# Side-chain swaps in a minibinder against a VapC45 PIN like domain

The target was a VapC45 PIN like domain-containing protein from Chloroflexota.

Target sequence: MILLCDENIGIGVPDALKAVGYDAHSAVGMGWDGKPDVDWLAWAGGAGMLVLSRDKKMLRLSRERQAIIDNDVGIVFLTTGEEHSARVLLNMLRKWDALESLNSFEPRPFAKFLSPNGRISDSYRGLSL

Starting binder sequence: MTERERLIRELESIVAPLIPVVRNASPEERREVIEAKLKRAAEEYSPEAIAIARAAAERELSQ

Here is the predicted structure of the unmutated complex.
Amino acid sequence: MILLCDENIGIGVPDALKAVGYDAHSAVGMGWDGKPDVDWLAWAGGAGMLVLSRDKKMLRLSRERQAIIDNDVGIVFLTTGEEHSARVLLNMLRKWDALESLNSFEPRPFAKFLSPNGRISDSYRGLSL
Amino acid sequence: MTERERLIRELESIVAPLIPVVRNASPEERREVIEAKLKRAAEEYSPEAIAIARAAAERELSQ
Repeated sequence: MILLCDENIGIGVPDALKAVGYDAHSAVGMGWDGKPDVDWLAWAGGAGMLVLSRDKKMLRLSRERQAIIDNDVGIVFLTTGEEHSARVLLNMLRKWDALESLNSFEPRPFAKFLSPNGRISDSYRGLSL
Repeated sequence: MTERERLIRELESIVAPLIPVVRNASPEERREVIEAKLKRAAEEYSPEAIAIARAAAERELSQ
């Protein structure tokens, strides 16, 4: 599984995952900072990456929603956008195998939601793909 | 247990106790609390695991 962390995750979480041997990257570290979300979503979908993001409102934005659909993006949203990096890292360490399995078997495109307690769901507060 | 598996377990042990402490702290208090916890954890855990945990908390420390 190749994980791509959105700009709003920061670089600390993907760097920590990389340091323990996971294939994780930040969109910032790959040169996508300051570019429209639709562009790096298209690239992530074409590369078959799993996207991690804090920005659930992307599913309400017609351009970004359509980019997820059109580019067969697999994306996981954190349900609390203000969750600090320590919680995000702990959840990724604990859920990596489950996310790898999901990424292998879930038909694309997909949007999933990851709660602070590690639950993965198909919808959150009326948001879904 | 491999050295990678040990490093992951150390990292979980360092990171998990930070979560309840910073939940109710102000941004400035979070920085102080995180640094104090990492200093304590350095007495028990490898410098490599501490460095990884600090990098992961970068967002919280930089605000």

All structures and binding effects described here were computed, and none was measured in an experiment.

## 1. p.Glu58Tyr

Glu58, in the binder's third helix, lay against target Ile11. With tyrosine there, the candidate ranked lower than the starting design. The model could not place it reliably, so the cause remained uncertain, though a rigid ring may have fitted less easily than the flexible glutamate.

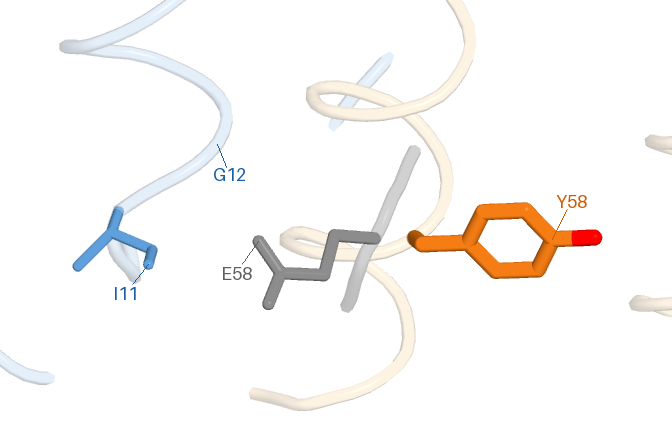
The p.Glu58Tyr swap, overlaid on the earlier pose near target Ile11 and Gly12, with the old side chain gray, the new one orange and target residues blue. Dashes in these pictures mark polar contacts in a single prediction; the text goes by what most predictions agree on, which may be fewer bonds.

## 2. p.Ala55Ser

Ala55, also in the binder's third helix, only grazed target Gly12. Serine left predicted affinity essentially unchanged, and the starting sequence remained the working design. The new side chain brushed target Gly12 and Asp15, probably too lightly to matter.

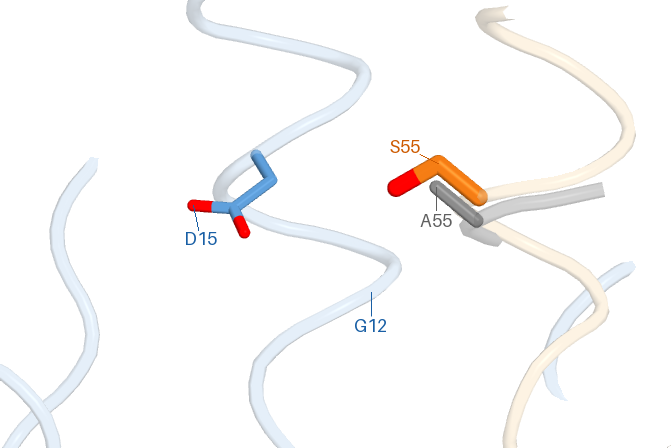
The p.Ala55Ser swap beside target Gly12 and Asp15.

## 3. p.Ile8Met

In the binder's first helix, Ile8 rested on target Val20 and Tyr22. The predicted effect of methionine was negative. No dependable binding arrangement emerged, but this hydrophobic patch may have favored isoleucine's compact shape over a longer, more flexible chain.

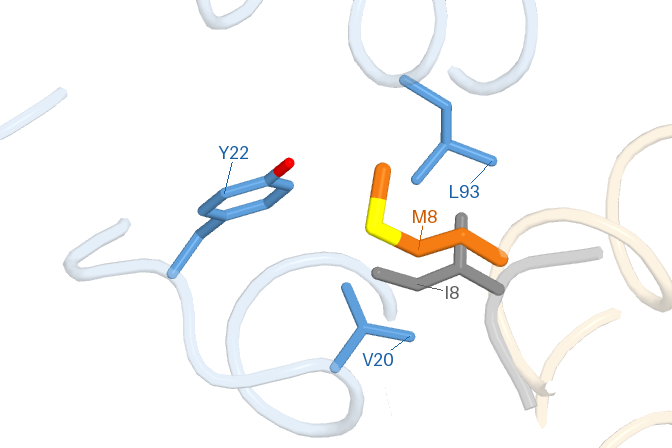
The p.Ile8Met swap with target Val20, Tyr22 and Leu93.

## 4. p.Ile8Leu + p.Arg23Lys

Binder Ile8 contacted target Val20 and Tyr22, while Arg23, in a binder loop, sat near the like charge of target Arg87. This candidate ranked lower, and its position on the target was uncertain. Leucine moved the side chain's branch point and lysine kept the potentially repulsive charge, but their effects could not be separated.

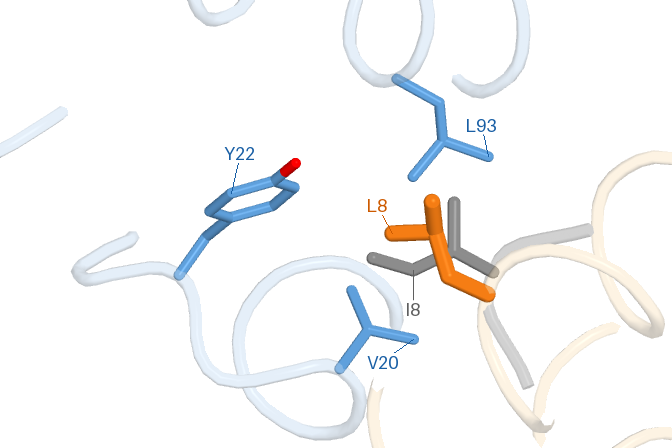
The p.Ile8Leu swap with target Val20, Tyr22 and Leu93.

## 5. p.Arg4Gln

Arg4, early in the binder's first helix, hydrogen-bonded to the backbone of target Val20 and leaned on Val20 and Gly21. Predicted affinity rose with glutamine, and this candidate became the working design.

Gln4 kept the hydrogen bond without the packing, and the binder shifted. Binder Arg59 moved away from the like charge of target Arg54 and formed a salt bridge with target Asp15. Binder Ala16 met target Leu90, and binder Glu60 replaced Ala56 as the hydrogen-bond partner of target Ser85. The shorter, neutral side chain may have let the binder settle into better charge pairing.

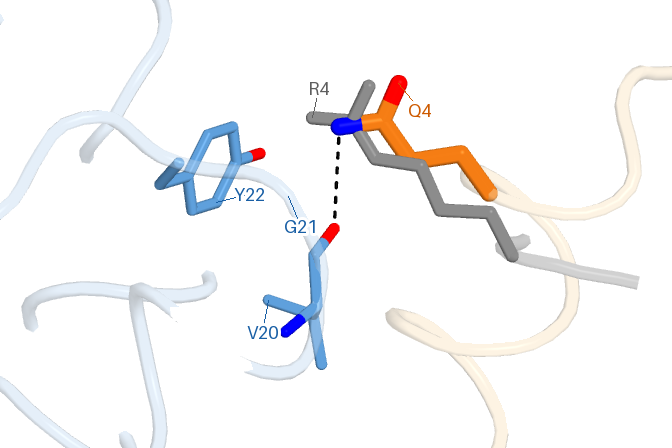
The p.Arg4Gln swap near target Val20, Gly21 and Tyr22.

## 6. p.Ile19Tyr

Ile19, in the loop after the binder's first helix, nestled against target Ala86, Arg87 and Leu90. Tyrosine had a strongly negative predicted effect. It touched target His84 and Arg87 but lost Ala86 and Leu90, suggesting that the ring could not occupy isoleucine's hydrophobic niche. A new salt bridge between binder Glu12 and target Arg94 did not make up the difference.

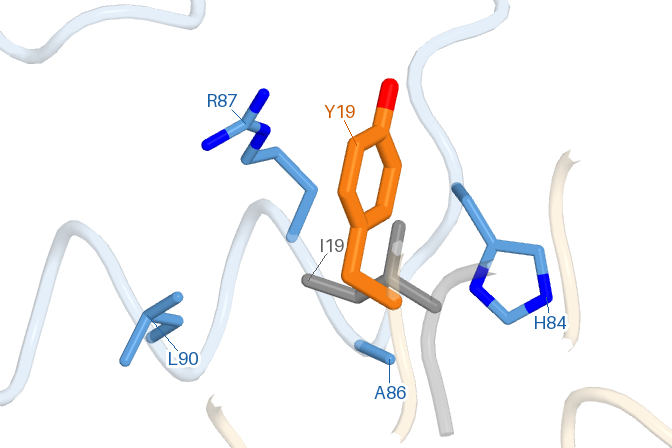
The p.Ile19Tyr swap among target His84, Ala86, Arg87 and Leu90.

## 7. p.Glu12Tyr

Glu12, in the binder's first helix, lay across target Leu90 and Leu93. The tyrosine candidate ranked far below the working design and could not be positioned with confidence. Added bulk, or the loss of a negative charge near target Arg94, might have been responsible.

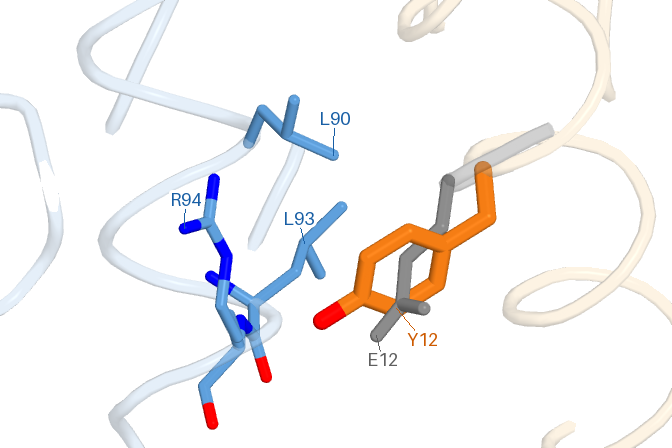
The p.Glu12Tyr swap with target Leu90, Leu93 and Arg94.

## 8. p.Ile8Phe + p.Leu11Phe

On successive turns of the binder's first helix, Ile8 touched target Val20 and Tyr22, and Leu11 touched target Leu93. Predicted affinity fell sharply when both became phenylalanine. The model found no convincing complex. Two rings may have crowded an already filled surface, although neither swap was tested alone.

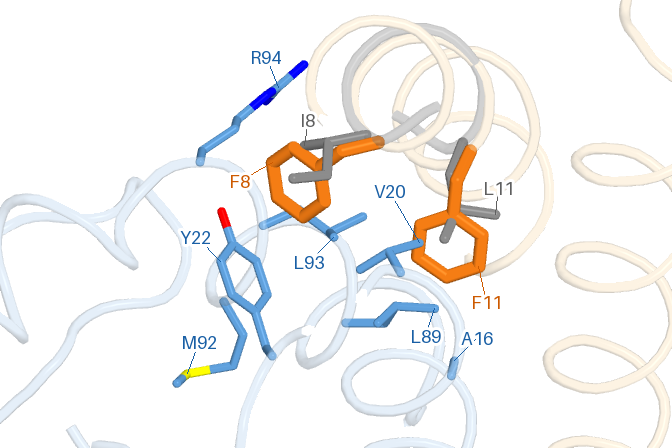
The p.Ile8Phe + p.Leu11Phe swaps, overlaid on the earlier pose among target Ala16, Val20, Tyr22, Leu89, Met92, Leu93 and Arg94.

## 9. p.Leu7Phe

Binder Leu7, in the same helix, sat against target Val20. With phenylalanine the candidate ranked much lower, and its placement was unreliable. Both side chains are hydrophobic, so size or shape was the likelier problem.

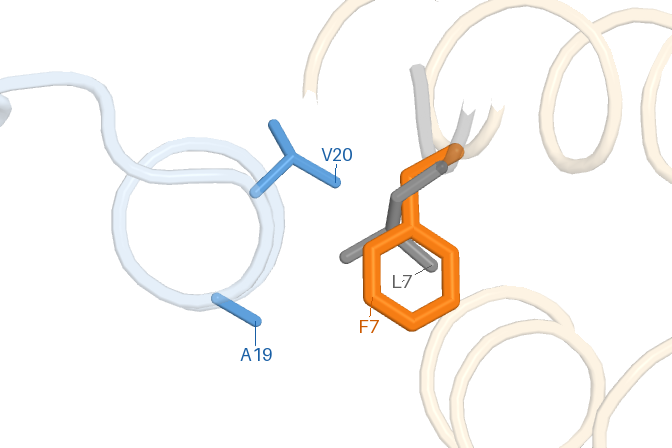
The p.Leu7Phe swap beside target Ala19 and Val20.

## 10. p.Leu11Gln

Binder Leu11 made a hydrophobic contact with target Leu93. For glutamine, the predicted effect was large and negative. No trustworthy structure was available to explain it, but an amide facing leucine would probably give up water without finding a hydrogen-bond partner.

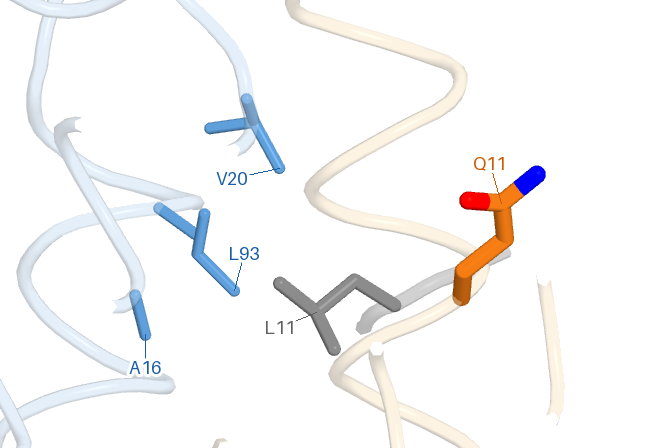
The p.Leu11Gln swap, overlaid on the earlier pose near target Ala16, Val20 and Leu93.

## 11. p.Val22Gly + p.Ala55Arg

Binder Val22, in the loop, touched target His84, whereas Ala55 in the third helix had no consistent partner. Together the swaps ranked far higher and were carried into the working design.

Gly22 made no lasting contact, Arg55 lay against target Asp15, and the binder moved. Binder Leu11, Val15 and Leu18 gained contacts with target Leu89, Leu90 and Ala86, respectively. Binder Ala16 and Ile19 left target Leu90, and binder Arg59 lost its salt bridge. Arginine may have reached the acidic Asp15 better than alanine or serine, and glycine may have freed the loop, but neither could be credited alone.

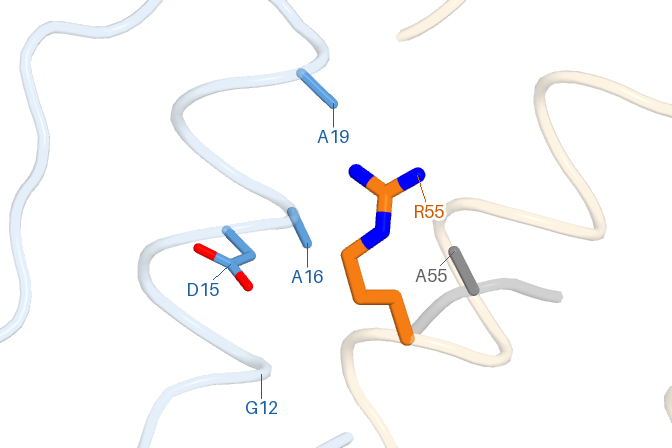
The p.Ala55Arg swap with target Gly12, Asp15, Ala16 and Ala19.

## 12. p.Ala56Phe

From the binder's third helix, Ala56 only skimmed target Gly12, Val13, Ala16, Ser85 and Leu89. Phenylalanine raised predicted affinity and was kept in the working design.

The ring pressed against all those residues and target Ala86 as well, apparently filling a hollow lined largely by small side chains. The first helix adjusted too: binder Glu12 reached target Arg94, Val15 traded target Leu90 for Ala86 and Leu89, and binder Leu11 and Leu18 lost their recently gained contacts.

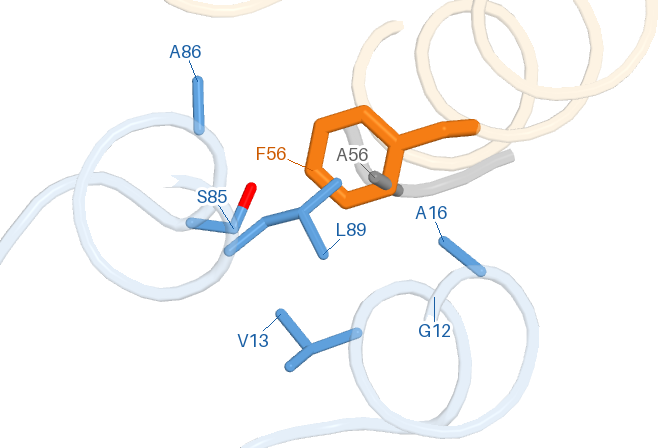
The p.Ala56Phe swap among target Gly12, Val13, Ala16, Ser85, Ala86 and Leu89.

## 13. p.Ile19Gln + p.Phe56Leu

Binder Ile19 rested on target Ala86, Arg87 and Leu90, and binder Phe56 occupied the hollow between the target's helices. The combined predicted effect was negative. Gln19 had no stable partner, while Leu56 kept most of the ring's contacts but missed target Ala16. Either loss of hydrophobic packing could have contributed.

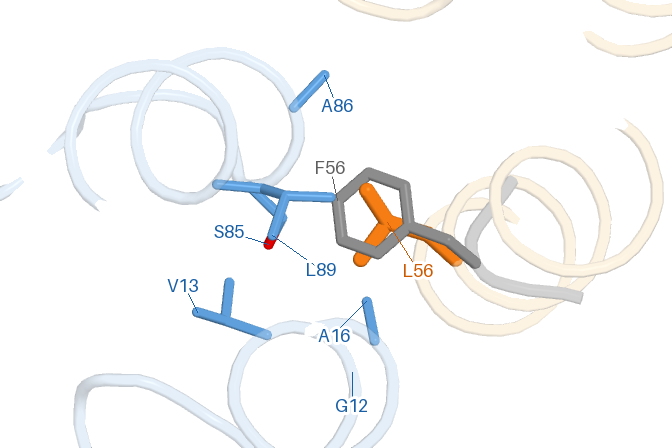
The p.Phe56Leu swap among target Gly12, Val13, Ala16, Ser85, Ala86 and Leu89.

## 14. p.Lys39Arg + p.Arg59Lys

Lys39, in the binder's second helix, had no regular contact with the target. In the working design, binder Arg59 lay against target Ile11 and Asp15 and again formed a salt bridge with Asp15. The candidate ranked about level and was not adopted. Arg39 likewise found no partner, and Lys59 kept the bridge while packing on target Gly12 instead, so the preserved charge pair probably explained the tie.

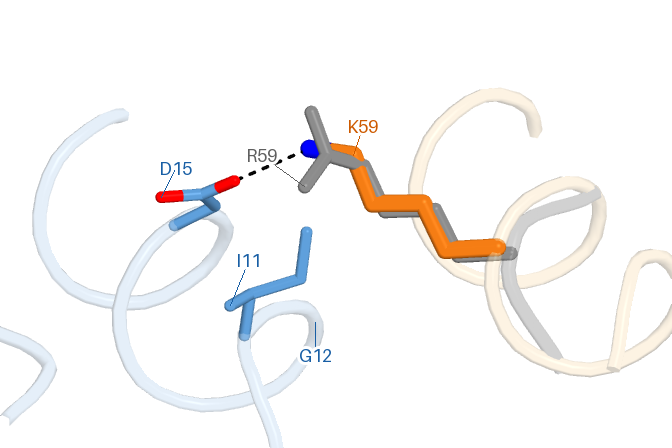
The p.Arg59Lys swap near target Ile11, Gly12 and Asp15.

## 15. p.Glu12Asp + p.Leu18Val

In the binder's first helix, Glu12 spanned target Leu90, Leu93 and Arg94, and Leu18 lightly touched target Ala86. Predicted affinity fell when both were shortened. Asp12 kept Leu90 and formed a salt bridge with Arg94 but lost Leu93, while Val18 no longer reliably reached the target. Packing also shifted elsewhere, with binder Pro20 leaving target His84. Reduced reach may have outweighed the new bridge, though either swap could have been the cause.

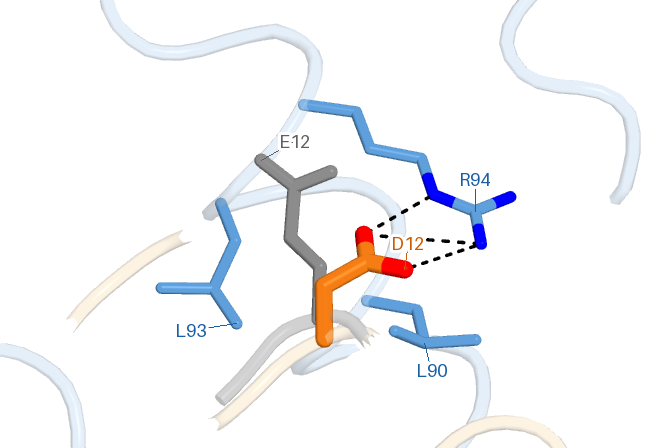
The p.Glu12Asp swap with target Leu90, Leu93 and Arg94.

## 16. p.Arg59Lys

Binder Arg59, which touched target Ile11 and paired with Asp15, was now changed by itself. The predicted effect was neutral, and the working design kept arginine. Lys59 retained the salt bridge and lay against target Ile11 and Gly12, suggesting that either long, positive side chain could serve.

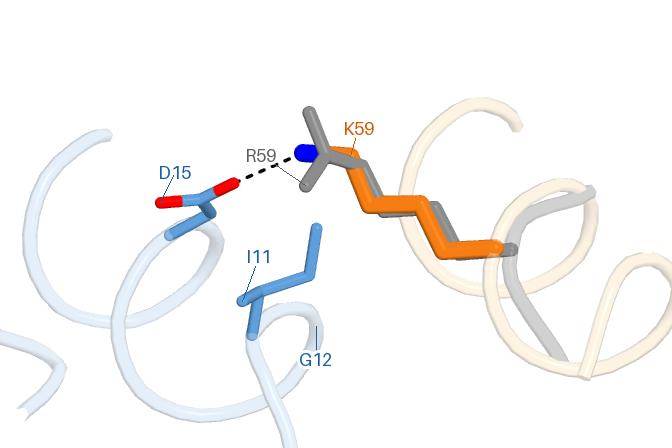
The p.Arg59Lys swap with target Ile11, Gly12 and Asp15.

## 17. p.Glu12Leu + p.Leu18Phe

Binder Glu12 lay across target Leu90, Leu93 and Arg94, with binder Leu18 just reaching target Ala86. This candidate ranked below the working design. Leu12 kept the same neighbors, Phe18 only brushed target His84 and Ala86, and binder Arg55 gained a salt bridge with target Asp15. The contacts did not explain the drop; losing the negative charge near Arg94 was one possibility.

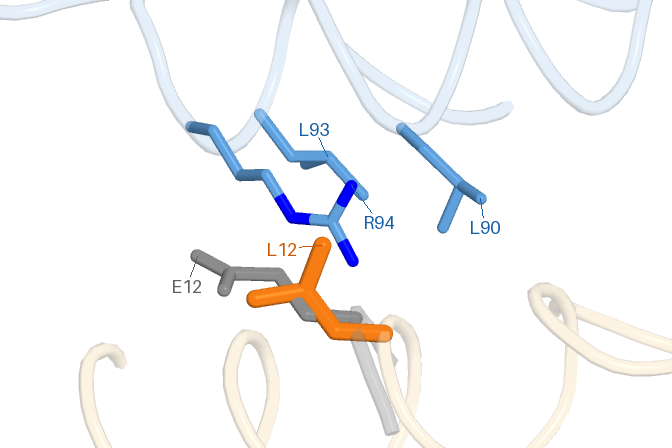
The p.Glu12Leu swap with target Leu90, Leu93 and Arg94.

## What the predictions favored

The best design was candidate 12, carrying p.Arg4Gln + p.Val22Gly + p.Ala55Arg + p.Ala56Phe. It ranked far higher than the start, and its interface was predicted with confidence.

Final binder sequence: MTEQERLIRELESIVAPLIPVGRNASPEERREVIEAKLKRAAEEYSPEAIAIARRFAERELSQ

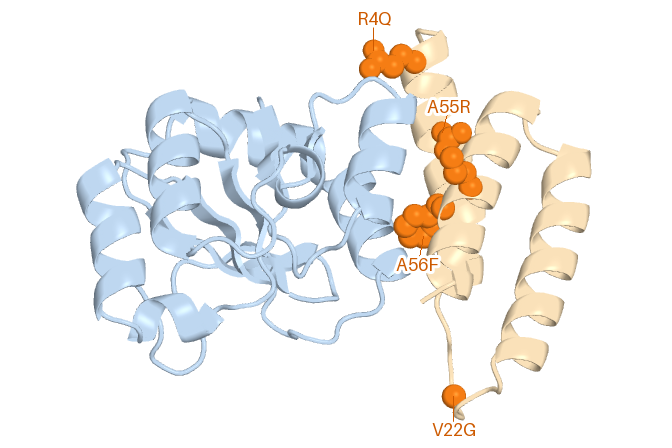
The final complex, with the target pale blue, the binder pale orange and side chains that differ from the start as orange spheres.

The predictions favored aliphatic side chains along the binder's first helix and the following loop: Leu7 and Ile8 on target Val20, Leu11 on target Leu93, and Ile19 on target Ala86, Arg87 and Leu90. Binder Val15 and Ile52, never varied, added packing on target Ala86 and Leu89 and on target Ala16 and Ala19, respectively. An aromatic ring was favored at binder position 56, where alanine had left room.

Around this core, the model preferred glutamine at binder position 4, bonded to the backbone of target Val20, and glutamate at position 12, which combined reach with a negative charge near target Arg94. Binder position 59 accepted arginine or lysine opposite target Asp15. Binder Gly22 and Arg55 were supported only as a pair.

The predictions argued against rings at binder positions 7, 12, 19 and 58, or at 8 and 11 together, and against methionine at 8 or glutamine at 11. An extra salt bridge did not guarantee a higher rank, and the safer course appeared to be filling open space while preserving existing hydrophobic packing.